Substitutions in a nanobody against a PqqD family peptide chaperone

How does a binder grip a surface where acidic side chains and exposed backbone lie beside nonpolar rings? Covering the rings sheds water profitably, but any polar group buried along with them needs a new partner. This is the problem posed by a site on the HPr-rel-A system PqqD family peptide chaperone from Sphingomonadales. All structures and binding effects here are computed, not measured, and may be mistaken.

Target sequence: MNGQSDRVAAAGEPVWHGPGAGRLRLEPLDTLTIAYDRTSGQTHLLAPPLPELLDLLAAGPATGAALVARMAEQFDLGDQDVPSLVAERLAELTAMGLVERR

Starting nanobody: EVQLLESGGGEVQPGGSLRLSCAASGFTLSLYFMSWYRQAPGKQREWVSTISADGSTYYAESVKGRFTISRDNAKNTLYLQMSSLRAEDTAVYYCAKGRSKGFPPKSESAYQYWGQGTLVTVKP

Structure prediction before any mutation:
């Protein structure tokens, strides 16, 4: 497996998966969302757009490009660099153990 | 379970007024973007007005100055005060709960729950 690392996006975009149905208990807290992960027992505080990305992934796995398109279609994101925003937030969710790339 | 129940529709003469209500249960209404949409017979559903969590209000150009969106947090209820009604305001009016607390909705797909609607008829 020889150049795979740099061709992942070119050969086929990575597909992101959220937590399975019922794994997270979500509770609002002002502008934040409290997420209790029943699998790990951890509690996370999620700022926008983290809850929004999880909601999109609850509808099914998606590529980063699809998530970018859905965020921009659904919401007024102002002057934000949506691809960079989505990439950075998916990295955050990965660090929390809430999403994975396959 | 989240529910949205619209009421207050009816028949009214041109130039008249009505107030629509949307009673919310299963969530705290004031934490989300909440909107009114309407659908006239044979037409696509169209956005009417939005109120954000911070209380900012937004209106479609066709209703500015005539309609006022508001809410009562103690009653968990959204309102649409309609005045100077015209025949073209005849429609089924729906309230809708936004998916996001952080970003303004831009399309219908940004709404998670919809009421069943209340009919407003402005007589010719």
């Amino acid at each position: 497996m020889n150049g795979q690392s740099d061709r992942v996006a070119a050969a086929g975009e990575p597909v992101w998966h959220g937590p399975g149905a019922g794994r997270l208990r979500l509770e609002p807290l002002d502008t934040l969302t409290i997420a209790y992960d029943r699998t790990s027992g951890q509690t996370h505080l999620l700022a926008p757009p983290l809850p929004e990305l999880l909601d999109l992934l609850a509808a099914g796995p998606a590529t980063g490009a699809a998530l970018v398109a859905r965020m921009a279609e659904q919401f007024d994101l102002g002057d934000q660099d949506v691809p960079s925003l989505v990439a950075e937030r998916l990295a955050e969710l990965t660090a929390m153990g809430l999403v994975e790339r396959r | 379970e989240v529910q949205l129940l619209e009421s207050g529709g009816g028949e009214v003469q041109p130039g008249g007024s009505l107030r629509l209500s949307c009673a919310a249960s299963g969530f705290t209404l004031s934490l989300y973007f909440m909107s009114w949409y309407r659908q006239a017979p044979g037409k696509q559903r169209e956005w009417v007005s939005t109120i954000s969590a911070d209380g900012s209000t937004y209106y479609a150009e066709s209703v500015k100055g005539r309609f006022t969106i508001s809410r009562d947090n103690a009653k968990n209820t959204l309102y649409l005060q309609m005045s100077s009604l015209r025949a073209e305001d005849t429609a089924v009016y729906y309230c809708a709960k936004g998916r996001s607390k952080g970003f303004p909705p831009k399309s219908e797909s940004a709404y998670q729950y919809w009421g069943q609607g209340t009919l407003v008829t402005v007589k010719p």

Numbering is sequential along each chain, without an antibody scheme. The nanobody meets the target mainly through its CDR3 loop, from Arg99 to Ala110. Each round modifies the parent, the best design so far, and is judged against it.

Round 1. The CDR3 substitution p.Pro104Leu is predicted to improve binding and is carried forward. Leucine keeps the backbone-to-backbone hydrogen bond with target Asp76 but loses proline's packing against it. The contacts do not explain the gain, though removing proline's ring may let the loop relax.

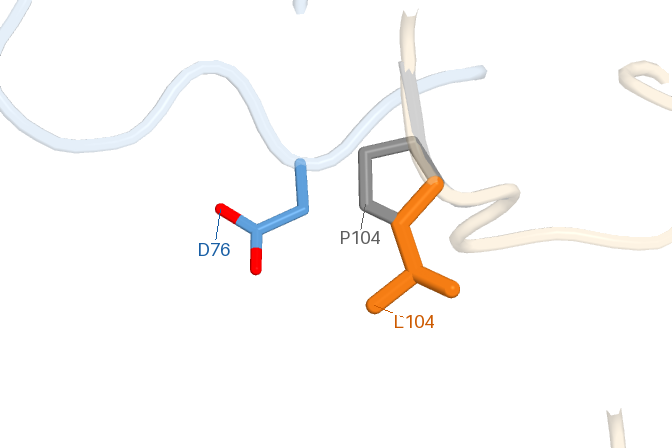
The p.Pro104Leu site beside target Asp76, with the old side chain gray, the new one orange and the target blue. The close-ups each come from a single predicted structure, whose polar contacts are dashed; the discussion ignores those that don't recur across predictions.

Round 2. Together, p.Leu104Arg and p.Ala110His are computed to be strongly unfavorable. In the parent, Leu104 bonds to target Asp76 and Ala110 rests against target Gln74 and Phe75. The variant cannot be placed reliably on the target; histidine may crowd that spot, but neither substitution is isolated.

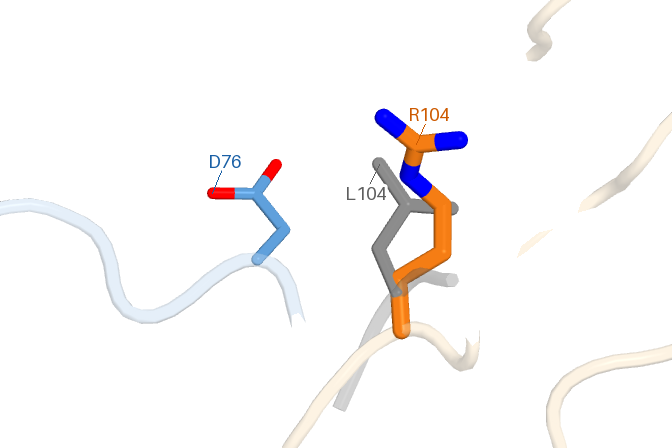
The p.Leu104Arg site with target Asp76.

Round 3. Pairing p.Phe103Tyr with p.Ala110Val is expected to hurt greatly. The parent's Phe103 lies among target Pro48, Pro49, Glu52, Phe75 and Leu77, and Ala110 also touches Phe75. Both substitutions add bulk, but with no trustworthy modelled complex, their effects cannot be separated here.

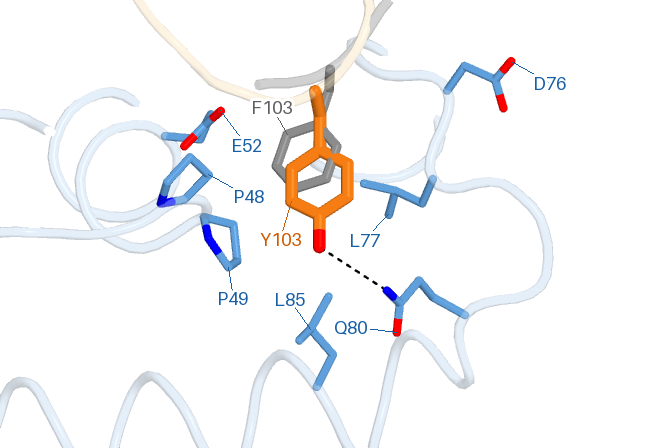
The p.Phe103Tyr site among target residues including Pro48, Pro49, Glu52 and Leu77.

Round 4. With p.Leu31Tyr in CDR1 and p.Ser100Asp in CDR3, binding is predicted to be severely impaired. Leu31 normally touches target Pro28, while Ser100 hydrogen-bonds to target Glu52 and sits against Phe75. The variant's placement is uncertain. Aspartate could repel Glu52, although the larger tyrosine may also contribute.

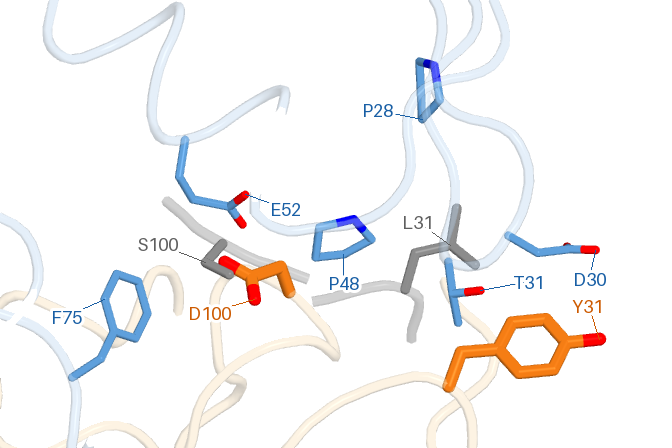
The p.Ser100Asp and p.Leu31Tyr sites with target residues including Pro28, Glu52 and Phe75.

Round 5. On its own, p.Ser109Glu is computed to be unfavorable. Glutamate still touches target Gln74 but loses serine's hydrogen bonds to target Glu73 and Gln74, and binder Ser107 also releases the Glu73 side chain. Replacing a hydroxyl donor with a negative charge plausibly suits this acidic neighbor poorly.

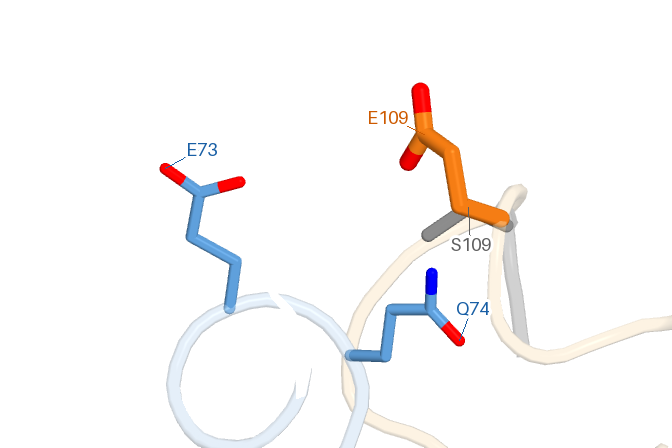
The p.Ser109Glu site beside target Glu73 and Gln74.

Round 6. The substitution p.Ser107Asn is predicted to impair binding sharply. Asparagine retains the hydrogen bond to the backbone of target Glu73, but neither it nor binder Ser109 now bonds to that residue's side chain. As in round 5, leaving this carboxylate without either partner is a likely cost.

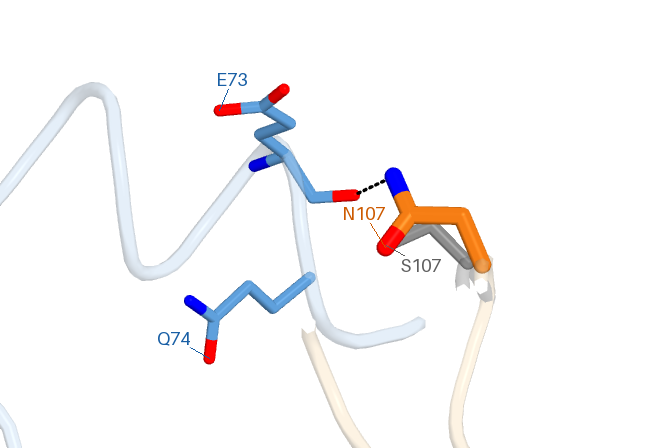
The p.Ser107Asn site beside target Glu73 and Gln74.

Round 7. Next, p.Lys106Thr is expected to hurt. Both residues pair with the backbone of target Gln74 and touch Phe75. Threonine adds hydrogen bonds to the target backbone from Glu73 to Phe75 and contacts Asp76, but loses lysine's bond to the Ala72 backbone. A long, positive side chain may matter more than the added contacts.

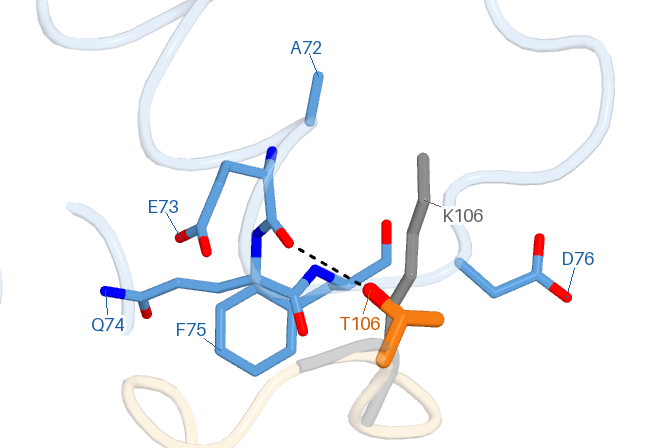
The p.Lys106Thr site along target Ala72 to Asp76.

Round 8. Tried alone, p.Phe103Tyr is computed to be favorable and enters the parent. Tyrosine touches the same target residues as phenylalanine: Pro48, Pro49, Glu52, Phe75 and Leu77. Its hydroxyl may suit the pocket's polar rim, though no new hydrogen bond explains the gain. This points to valine at binder position 110 as the likely problem in round 3.

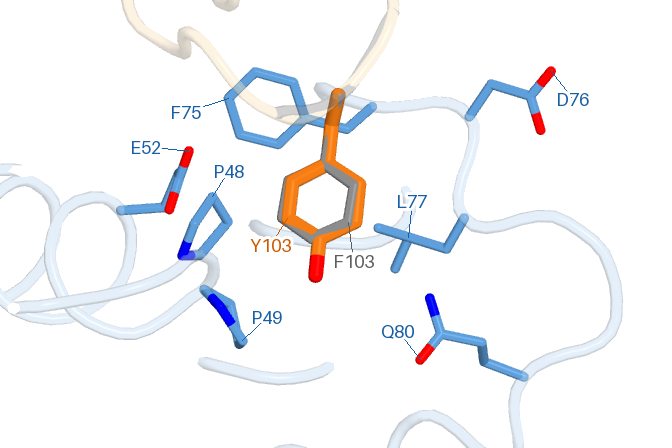
The p.Phe103Tyr site with target residues including Pro48, Pro49, Glu52, Phe75 and Leu77.

Round 9. Combining p.Gly102Glu and p.Ser107Asn is predicted to impair binding. Glutamate settles against target Pro48, which glycine only grazes, and binder Lys106 gains contact with target Gln74 and Asp76. However, binder positions 107 and 109 again lose the Glu73 side chain, a probable penalty. Glutamate's own effect remains unclear, since the parent has changed since round 6.

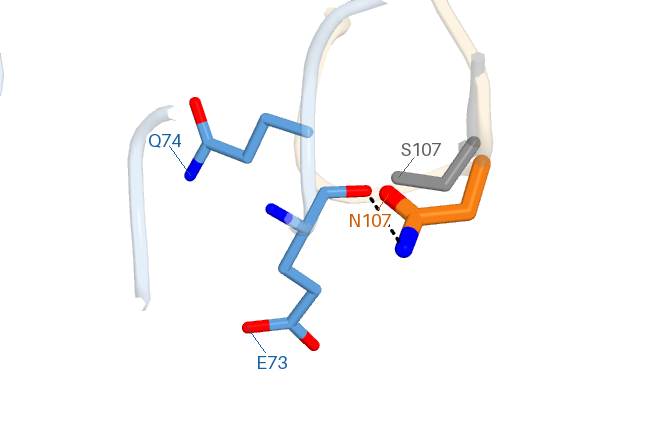
The p.Ser107Asn site with target Glu73 and Gln74.

Round 10. For p.Leu104Asp, the computed effect is highly unfavorable. The parent's Leu104 pairs with the backbone of target Asp76, whereas the variant finds no dependable binding arrangement. Repulsion between the two aspartates is a reasonable guess.

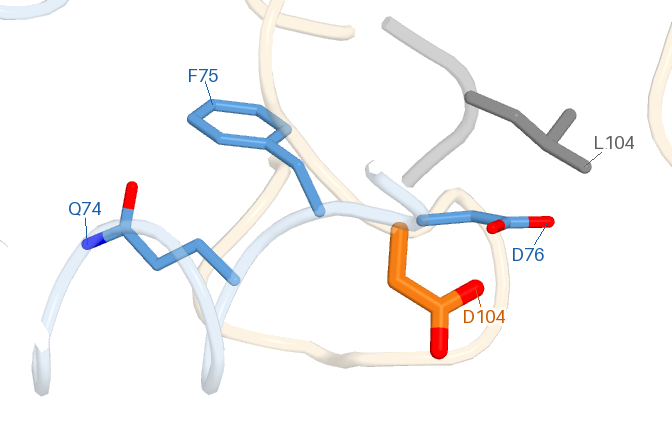
The p.Leu104Asp variant laid onto the parent's pose, near target Gln74, Phe75 and Asp76.

Round 11. The pair p.Lys106Arg and p.Ser109Gly is expected to hurt. Arginine reproduces lysine's contacts with target Ala72, Gln74 and Phe75. Glycine keeps its backbone bond to Gln74 but loses serine's packing there and its hydrogen bond to target Glu73. The missing serine is the likelier cause, although arginine is not tested alone.

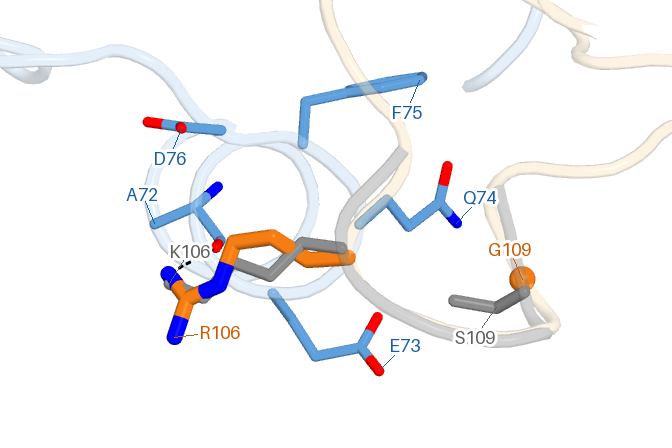
The p.Lys106Arg and p.Ser109Gly sites along target Ala72 to Asp76.

Round 12. Introducing p.Tyr103Trp is predicted to impair binding severely. Tyrosine fits among the target's prolines, Glu52, Phe75 and Leu77, but tryptophan yields no convincing complex. A pocket that accepts phenylalanine and tyrosine may be too tight for fused rings.

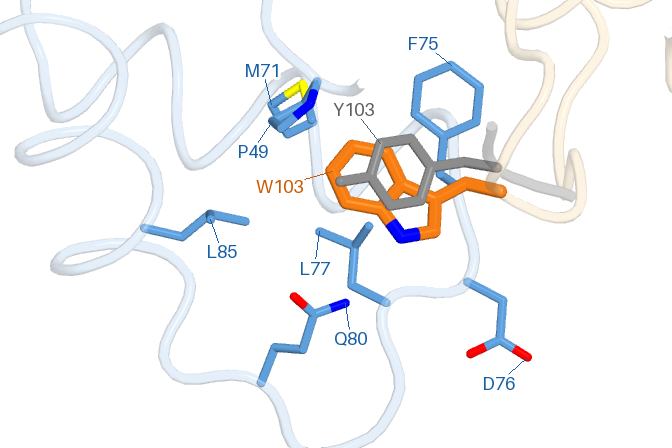
The p.Tyr103Trp site with target residues including Pro49, Met71, Phe75 and Leu77.

Round 13. By itself, p.Ala110Asn is expected to hurt badly. Alanine's methyl group nestles against target Gln74 and Phe75; with asparagine, the nanobody's position is unresolved. Every variant with a larger residue here fares similarly, suggesting little spare room.

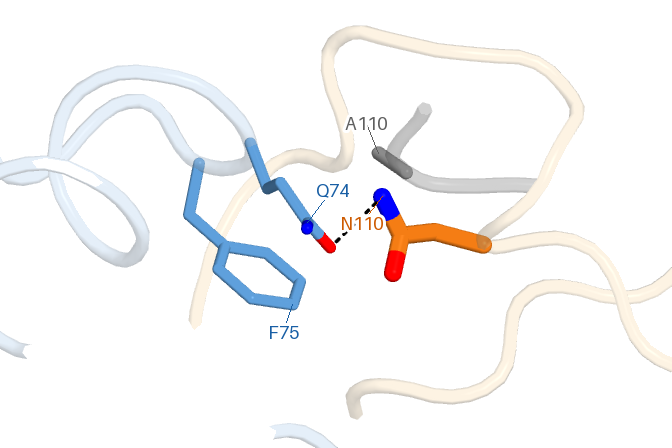
The p.Ala110Asn site beside target Gln74 and Phe75.

Round 14. With p.Leu31Ile and p.Ser107Thr, predicted binding is essentially unchanged, so the parent stays. Isoleucine preserves contact with target Pro28. Threonine trades serine's hydrogen bonds to target Glu73 for packing, while binder Ser109 loses its backbone bond to target Gln74 but still holds Glu73. That surviving bond may explain why threonine is tolerated better than asparagine.

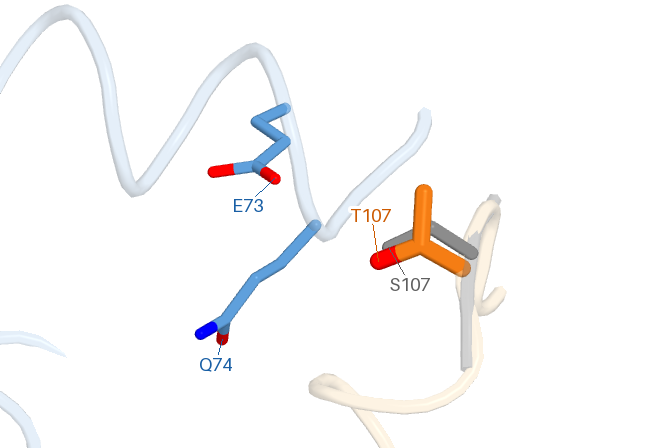
The p.Ser107Thr site beside target Glu73 and Gln74.

Round 15. Jointly, p.Tyr32Leu and p.Lys101Arg are computed to be about neutral and are not kept. Leucine gives up tyrosine's marginal contact with target Pro28. Arginine, another long cationic donor, maintains hydrogen bonds to target Thr33 and the backbone of Asp30 and Leu32, while its packing shifts from Thr31 to Pro28.

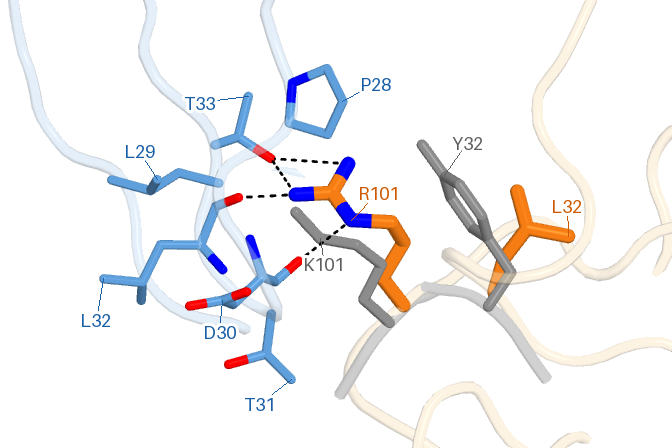
The p.Lys101Arg and p.Tyr32Leu sites along target Pro28 to Thr33.

Round 16. The substitution p.Arg99Leu is predicted to impair binding greatly. Arginine's salt bridge with target Asp55 disappears, and leucine scarcely reaches that residue. Binder Leu104 gains packing against target Asp76, but binder Leu31, Lys101 and Ser109 each lose an interaction, suggesting that the salt bridge also positions the wider interface.

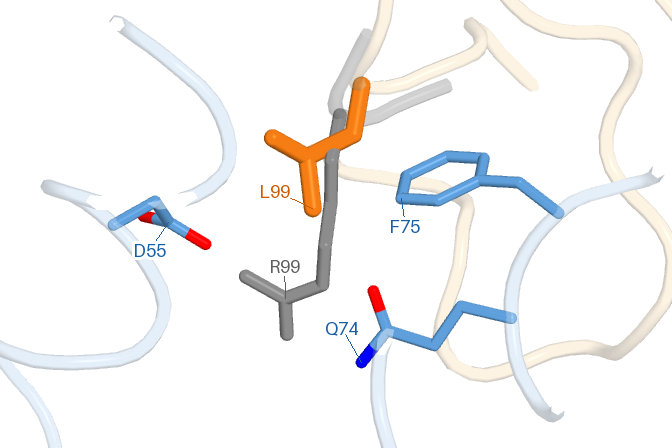
The p.Arg99Leu site with target Asp55, Gln74 and Phe75.

Round 17. Together, p.Ala53Gly in CDR2 and p.Gln112Asp in CDR3 are expected to help, and both are kept. Neither position touches the target consistently, before or after, so contacts offer no explanation. An effect on loop shape is possible, but neither substitution can be credited alone.

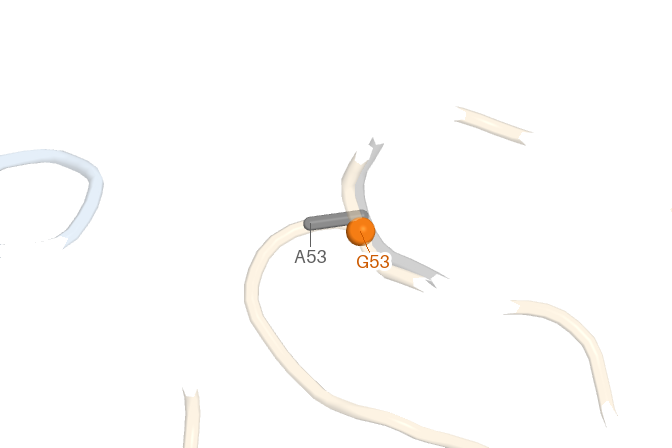
The p.Ala53Gly site, with no target residue near enough to draw.

The best design carries p.Ala53Gly, p.Phe103Tyr, p.Pro104Leu and p.Gln112Asp. It is predicted to bind far better than the starting nanobody, and its interface is modelled with confidence.

Final nanobody: EVQLLESGGGEVQPGGSLRLSCAASGFTLSLYFMSWYRQAPGKQREWVSTISGDGSTYYAESVKGRFTISRDNAKNTLYLQMSSLRAEDTAVYYCAKGRSKGYLPKSESAYDYWGQGTLVTVKP

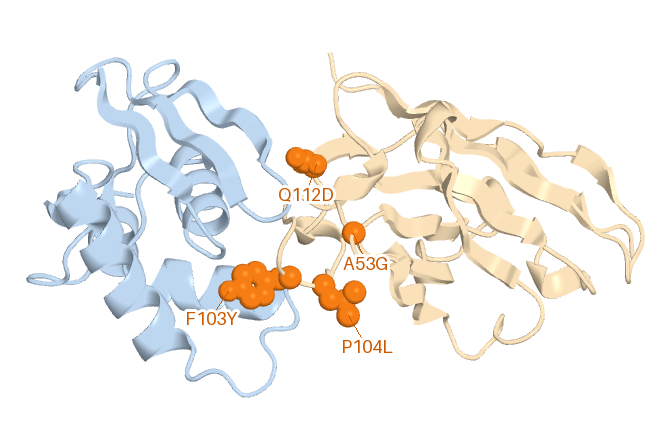
The final complex, with the target pale blue, the binder pale orange and side chains that differ from the start as orange spheres.

The predictions favor a CDR3 that meets this target's acids and backbone with positive charges and hydrogen-bond donors. On the binder, that means arginine at 99 for target Asp55, lysine or arginine at 101 for target Asp30 to Thr33, and lysine's reach at 106 for target Ala72. Small hydroxyl side chains suit binder position 100, facing target Glu52, and positions 107 and 109, facing target Glu73.

For packing, the predictions favor binder Tyr103 in the largely nonpolar pocket, Leu104 along target Asp76 and a small Ala110 against target Gln74 and Phe75. They argue against acidic residues at binder positions 104, 109 and probably 100, tryptophan at 103, added bulk at 110, and substitutions that leave target Asp55 or Glu73 without a partner.